Substitutions in a nanobody against a streptococcal DNA alkylation repair enzyme

The target was a DNA alkylation repair enzyme from Streptococcus, or possibly one domain of it.

Target sequence: MDLFLSLERKFKAASDKEVSKQQEAYLRHHFKCYGIKSPERRMLYKELIKAAKRQAKIDWQLLDKCWQSDYREYHHFVLDYLLAMSQFLTYNDCSRLEFYARHQQWWDSIDVLTKIFGNLSLKDDKVMNLLSEWSLDQDFWMRRLAIEHQLGFKEKTNTDILSLFILRNTGSQEFFINKAIGWALRDYSKYNKVWVKDFISNHCDELSTLSIREGSKYL

Starting nanobody, numbered sequentially rather than by an antibody scheme: QVQLQESGGGLVQPGGSLRLSCAASGFTFSTTETSWVRQAPGEGREWVSSIMDNGPPTYYADSVKGRFTIARDNVKNTLYLLMDSLKSDDTAVYYCARVPRGGSGSISWGQGTQVTVSS

Folding the sequences together gives this model.
């Protein structure tokens, strides 16, 4: 059975024109959508992902084919699949994961890949070398991924890395970078308000007003 | 033209100490981020420590925190890495780097200095 064709039949059968219109507008028409809401979409490939977990084997051919599609539901399938298979990902998979991060880019895909690379960075110190390079990358989506990779780390946060990646990106005029800085600070402030308060105070002349506002929400 | 020249590497026993130096020229040293990065045989580069372009705060990778100290001499345009309590895992070529702001260029690298920690 061709799993791509099986997914395609399921997506087409579940498609909804009005949901498609709403989702495409929300994505600023960068992607086509069949129009399937996330809970239903995840149900359509739940057994496929479960089988992949039992086999302990990532079907990279299927994922590559899905990532090349014009329809965003395939991209979300790839991301849901990789999150579910996180225990089987290693540093050696990072070149393939980087390809996904550099293509089909929007905040919804980048922010899931952030979680995948964050988990990898806790397993293998070599992943930090990639993230450090990406914090300087010409592609701001890669810089956003790097800035955000510690979201949810709480006590595991390396505040030196958090500082370094943020400060490498102060002065940017890119909305998505300044928003990522604000989010990273806000998230960490839930665990350590004092550190975030001091950081903002010490760097208020360099941080954008958007980053300060977003980062200060729980101060 | 940016130039970075590392020195001070060598062979040392576990628990020993070394001081690395990096002579820098071709850029405004006191206002530019500079870093130490290392590369073990057969591995990718690993960030070790940085001094930022806007002040004295220093930053360290978890693997070296408490054992390594980065320092900068703006009169001599020299970056230092003081390494204490060395372990076999610290064996690598150590590179000095001049680091631009995000999206504004590429990192400039020195030639590296070998540190070998071996009994």
């Amino acid at each position: 059975m061709d799993l791509f064709l099986s997914l395609e039949r399921k997506f087409k059968a579940a498609s909804d024109k009005e949901v498609s219109k709403q989702q495409e507008a929300y994505l600023r028409h960068h992607f086509k959508c069949y129009g399937i809401k996330s809970p239903e979409r995840r149900m359509l490939y739940k057994e496929l992902i479960k089988a992949a977990k039992r086999q302990a084997k990532i079907d990279w051919q299927l994922l590559d084919k899905c990532w090349q599609s014009d329809y965003r539901e395939y991209h979300h399938f790839v991301l849901d699949y990789l999150l579910a298979m996180s225990q089987f990902l290693t540093y050696n998979d990072c070149s393939r994961l980087e390809f996904y991060a550099r293509h089909q880019q929007w905040w919804d895909s980048i922010d899931v890949l952030t979680k995948i690379f964050g988990n990898l960075s806790l397993k293998d110190d070599k992943v930090m070398n990639l993230l450090s390079e990406w914090s300087l990358d010409q592609d701001f989506w890669m810089r956003r991924l790097a800035i955000e990779h510690q979201l949810g780390f709480k006590e595991k946060t390396n505040t030196d890395i958090l500082s370094l990646f943020i400060l490498r990106n102060t002065g940017s005029q890119e909305f998505f970078i300044n928003k990522a800085i604000g989010w990273a600070l806000r998230d960490y402030s839930k665990y350590n308000k004092v550190w975030v308060k001091d950081f903002i105070s010490n760097h208020c002349d360099e941080l954008s007003t958007l980053s300060i506002r977003e980062g200060s929400k729980y101060l | 033209q940016v130039q970075l020249q590392e020195s001070g590497g060598g062979l040392v026993q576990p628990g020993g100490s070394l001081r690395l130096s990096c002579a820098a020229s071709g850029f405004t040293f006191s206002t530019t981020e500079t870093s130490w990065v290392r590369q073990a045989p057969g591995e990718g580069r690993e960030w070790v420590s940085s001094i930022m372009d806007n002040g004295p705060p220093t930053y360290y990778a978890d693997s070296v925190k408490g054992r390594f100290t980065i320092a900068r001499d703006n009169v001599k345009n020299t970056l230092y890495l003081l390494m204490d309590s060395l372990k076999s895992d610290d064996t690598a070529v150590y590179y000095c780097a001049r680091v631009p702001r995000g999206g504004s260029g590429s990192i400039s690298w020195g030639q590296g200095t070998q540190v070998t920690v071996s009994s």

Every structure and every effect on binding described here came from computation, not measurement.

1. D53R reversed a charge in the binder's CDR2, where D53 had sat close to the likewise negative target E206. The sequence containing D53R was predicted to bind more loosely than the parent sequence, here the starting nanobody. No reliable binding geometry emerged, so contacts could not explain why an apparently complementary charge failed to help. The substitution was not kept.

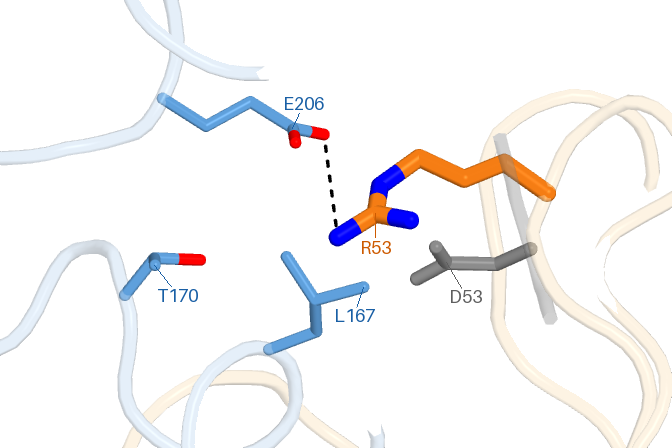
D53R beside target L167, T170 and E206, with the old side chain gray, the new one orange and target residues blue. Each close-up shows one of several predicted models, with close polar atoms joined by dashes; only those that persist from model to model count as bonds in the text.

2. G55K placed lysine at a CDR2 position that had no consistent contact with the target. The variant was expected to surpass the parent sequence in binding by a wide margin. K55 formed a salt bridge with target D205, while framework W47 lost its backbone hydrogen bond to target N129. Pairing with an acidic helix residue probably accounted for the gain, and G55K was carried forward.

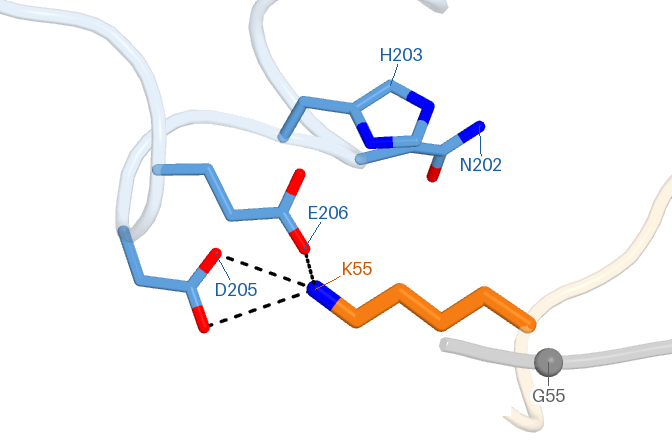
G55K with target N202, H203, D205 and E206.

3. D53R was tried again, now alongside K55, with D53 still near target E206. Predicted affinity rose relative to the parent sequence. R53 formed a salt bridge with E206, binder E33 packed against target R168, and binder W47 moved from target I161 and L164 to S132 and L136. Replacing repulsion with attraction apparently paid off in this background, perhaps because K55 helped hold the loop in place. D53R was retained.

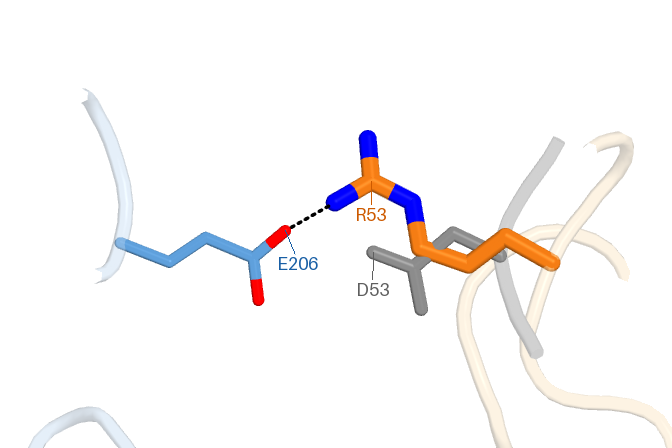
D53R with target E206.

4. T58Y and G103L enlarged a residue in each of CDR2 and CDR3. T58 had only grazed target D160, whereas G103 had shared a backbone hydrogen bond with target L136. The pair was flagged as probably binding far more loosely than the parent sequence in the model. The variant could not be placed on the target with confidence, and this result alone did not separate the substitutions. Both were dropped.

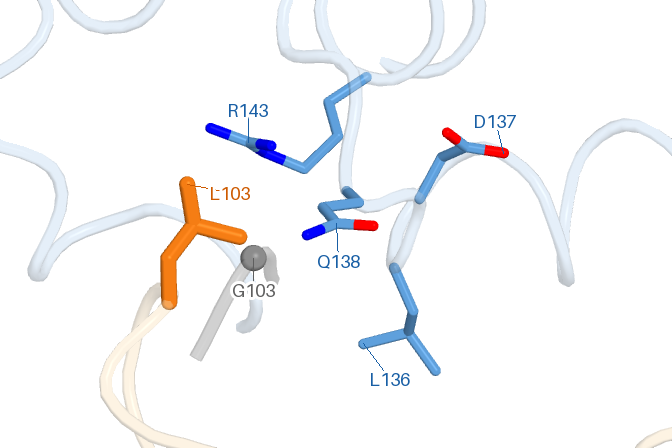
G103L with target L136, D137, Q138 and R143.

5. G105K added a side chain in CDR3, where the glycine backbone had hydrogen-bonded to target Q138. Computed binding was essentially unaffected. K105 found no lasting partner, and elsewhere binder E46 gained contact with target N129 while binder K55 lost a hydrogen bond to the backbone of target N202. The added charge seemed to have nothing to pair with, and the parent sequence stood.

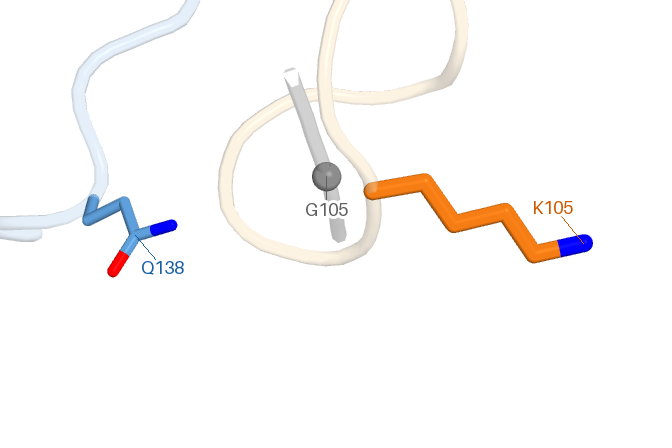
G105K with target Q138.

6. T58Y was made alone, replacing the CDR2 threonine that brushed target D160. The sequence containing it was predicted to bind about as tightly as the parent sequence. Y58 also made only glancing contact with D160, although neighbouring Y59 now packed against that residue. Position 58 seemed to tolerate bulk, which pointed to G103L as the likely liability in variant 4. T58Y was not kept.

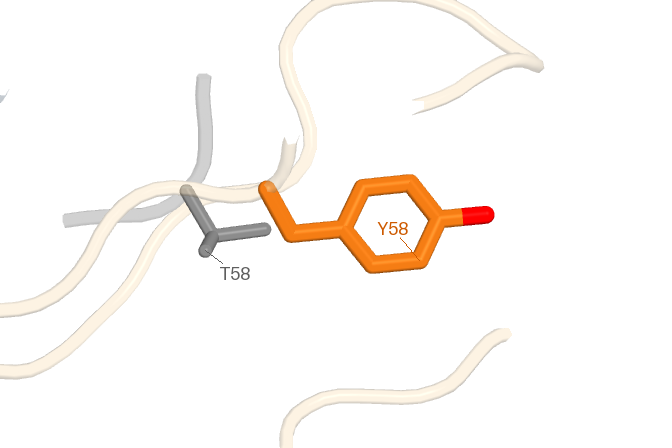
T58Y, with no target residue near enough to be drawn.

7. P57V was combined with G103R. In CDR2, P57 had rested against target S163 and L167, and in CDR3, G103 had bonded to the backbone of target L136. The variant was expected to fall short of the parent sequence in binding. Neither new residue held a consistent contact, so the cost could have come from losing the proline's packing, the glycine's close backbone approach, or both. The pair was set aside.

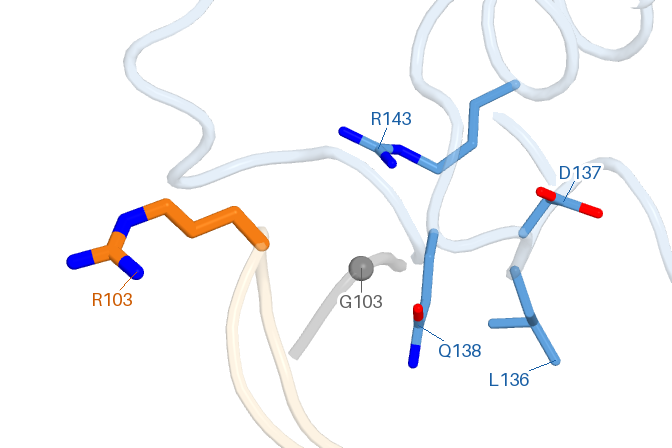
G103R with target L136, D137, Q138 and R143.

8. P57S accompanied G103R, again replacing the proline on target S163 and L167 and the glycine bonded to target L136. Predicted affinity fell steeply relative to the parent sequence. S57 made no stable contact. R103 hydrogen-bonded to the L136 backbone and lay against target L136, D137, Q138 and R143, bringing its positive charge near that of R143. Since only position 57 differed from variant 7, small, polar serine seemed a poorer replacement than valine in this setting. Neither substitution was retained.

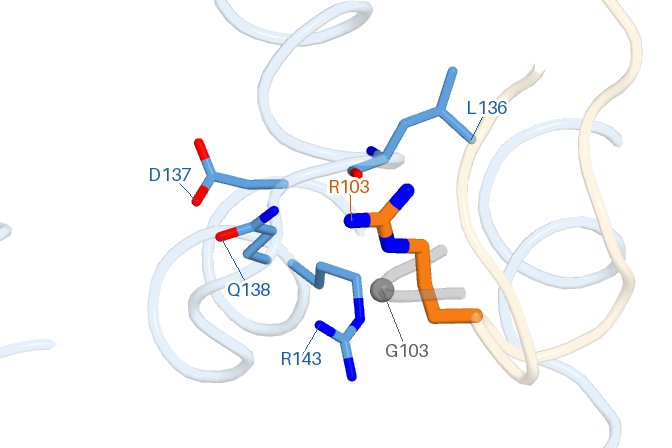
G103R near target L136, D137, Q138 and R143.

9. T32Y in CDR1 was paired with P56G in CDR2. T32 had made no regular contact, and P56 had just reached target H203. The pair was flagged by the prediction as probably binding more tightly than the parent sequence. Neither new residue engaged the target steadily, but binder Y59 gained packing against target D160 and a hydrogen bond to target S163. A more flexible CDR2 may have settled better against that helix, although neither substitution could be credited alone. Both were carried forward.

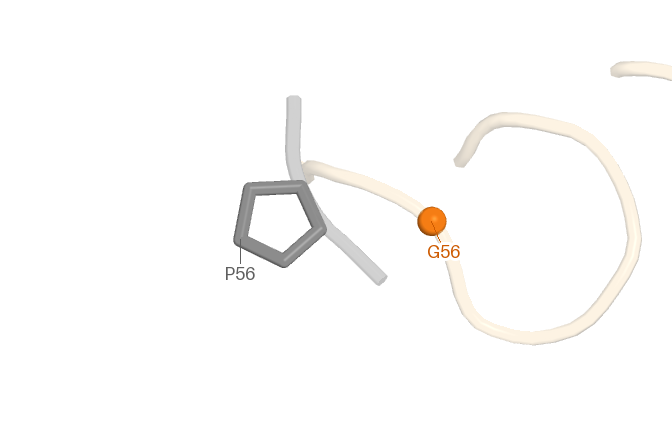
P56G, with the old binder overlaid on the new pose and no target residue close enough to be drawn.

10. N54K and K55G moved the CDR2 lysine back by one position. In the current parent sequence, neither N54 nor K55 held a steady contact, the earlier K55 salt bridge having lapsed. Modelled binding was enhanced. K54 formed a salt bridge with target D205, and binder G103 gained a backbone hydrogen bond with target D137, although framework K65 lost its salt bridge to target D160. Position 54 probably presented the charge better in the altered loop. Both substitutions were kept.

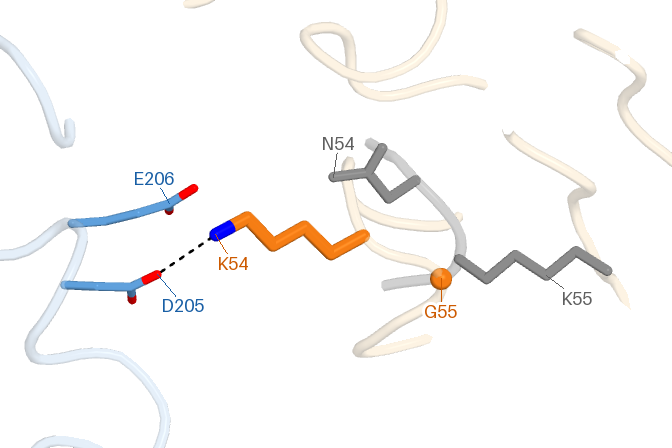
N54K and K55G with target D205 and E206.

11. V99L and G102A each added a carbon to CDR3. V99 had packed against target L136, and G102 had shared a backbone hydrogen bond with target R168. The sequence containing both was predicted to bind much more loosely than the parent sequence. L99 and A102 both touched L136, but the R168 bond was gone, and binder R101 lost its hydrogen bond to the target T170 backbone and its salt bridge to target E206. Even this little extra bulk may have displaced the loop. The pair was dropped.

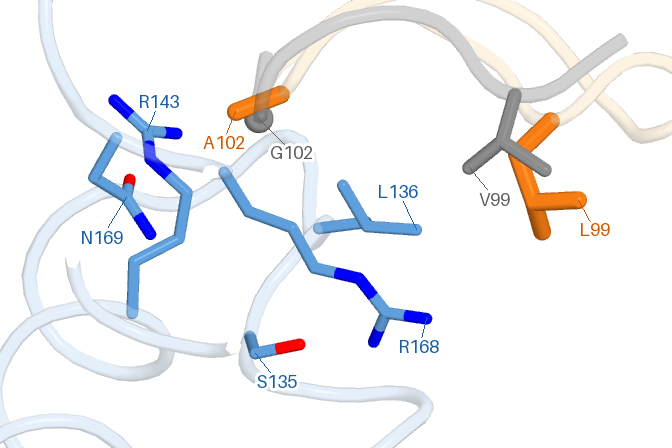
G102A and V99L with target S135, L136, R143, R168 and N169.

12. G102S and G103R replaced adjacent CDR3 glycines, the first backbone-bonded to target R168 and the second to target L136 and D137. The variant was expected to fall far short of the parent sequence in binding. S102 had no stable partner, while R103 bonded to the R168 backbone and pressed against the like-charged target R143. The nanobody shifted, gaining a salt bridge from its E43 to target K126 but losing that from its R53 to target E206. The enlarged loop probably no longer fitted its site, and neither substitution was kept.

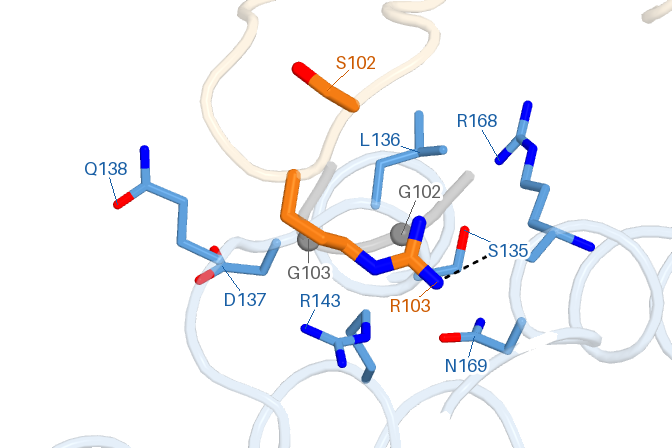
G103R and G102S with target residues including L136, D137, R143 and R168.

13. Y59I replaced the CDR2 tyrosine that had lain across target D160, S163 and L164 and hydrogen-bonded to S163. Computed affinity fell relative to the parent sequence. I59 packed against target I161 and L164 without that hydrogen bond, and binder G103 lost its backbone bonds to target L136 and D137. A broad ring with a hydroxyl probably suited this partly polar helix face better than an aliphatic side chain. Y59 stayed.

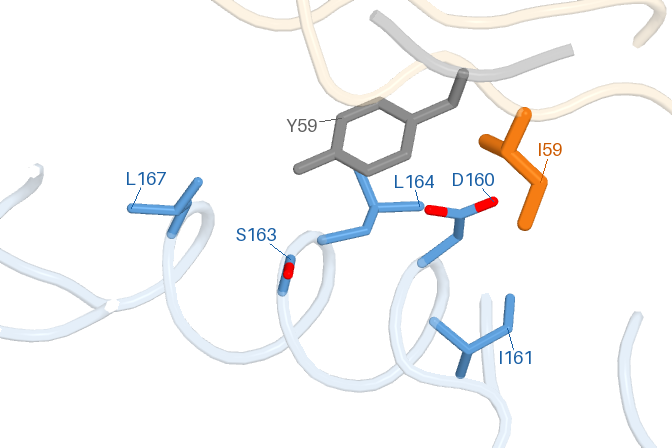
Y59I with target D160, I161, S163, L164 and L167.

14. G102Q changed only the CDR3 glycine bonded to the backbone of target R168. It was flagged as probably much looser in predicted binding than the parent sequence. Q102 lay against target R143 instead, binder R101 lost its bonds to the target T170 backbone and to E206, and binder G103 lost its bond to target D137. Together with variants 11 and 12, this suggested that position 102 needed glycine's small size or backbone freedom. G102Q was discarded.

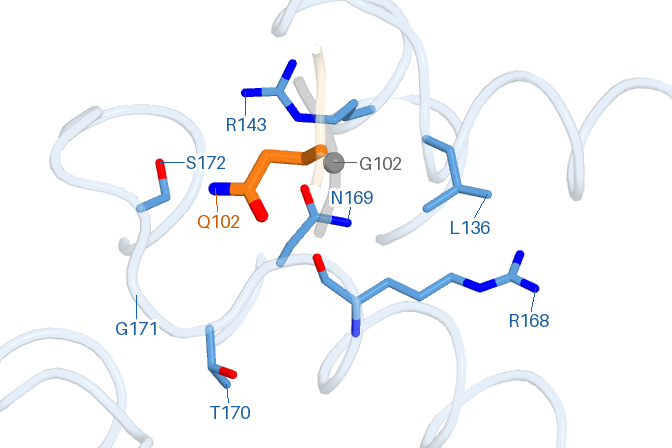
G102Q with target residues including L136, R143, R168 and T170.

15. G103R and S104P were made together in CDR3, where G103 had bonded to the backbones of target L136 and D137 and S104 had skimmed target Q138. Predicted binding was greatly diminished. P104 packed against Q138, but R103 made no lasting contact, and binder R53 and R101 lost hydrogen bonds to the backbones of target L167 and T170, respectively. Added bulk, added rigidity or both may have distorted the loop. The parent sequence was retained.

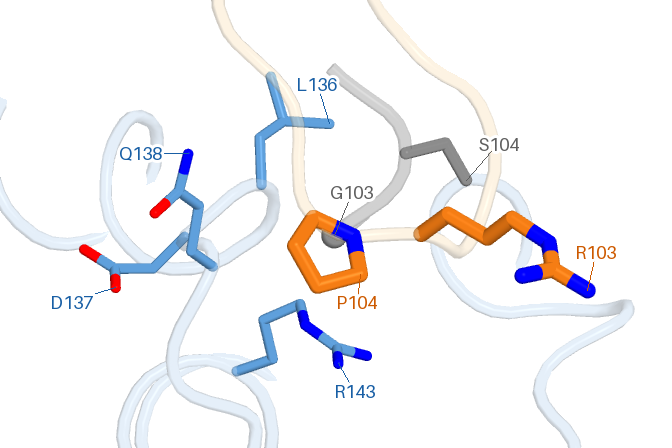
G103R and S104P with target L136, D137, Q138 and R143.

The best sequence overall was variant 10, which carried T32Y, D53R, N54K and P56G, with position 55 back at glycine. Its interface was modelled with confidence, and its predicted binding was far better than that of the starting nanobody.

Final sequence: QVQLQESGGGLVQPGGSLRLSCAASGFTFSTYETSWVRQAPGEGREWVSSIMRKGGPTYYADSVKGRFTIARDNVKNTLYLLMDSLKSDDTAVYYCARVPRGGSGSISWGQGTQVTVSS

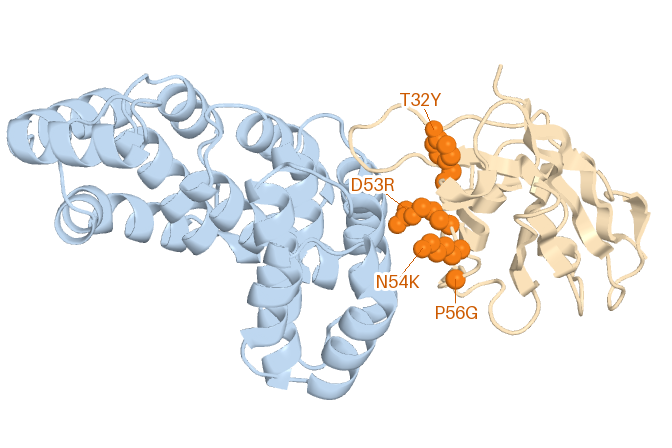
The whole final complex, with the target pale blue, the binder pale orange and side chains that differ from the start as orange spheres.

Against this target, the predictions favored positive CDR2 side chains facing the acidic target pair D205 and E206: lysine at binder position 54 and arginine at 53, the latter helping only once a nearby lysine was present. They also favored tyrosine at 59, and probably proline at 57, along the target helix running from D160 to L167. In CDR3, they favored glycines at 102 and 103, whose backbones bonded directly to those of target R168, L136 and D137. The interface was completed by binder E33 pairing with target R168, binder R101 reaching target T170 and E206, and hydrophobic binder M52 and V99 covering target L167 and L136, though none of these was varied alone.

The changes to avoid were trading Y59 for isoleucine and, above all, adding side chains at 102 or 103. Every variant that replaced either glycine was predicted to bind more weakly, even when it made new contacts, although only position 102 was tested in isolation.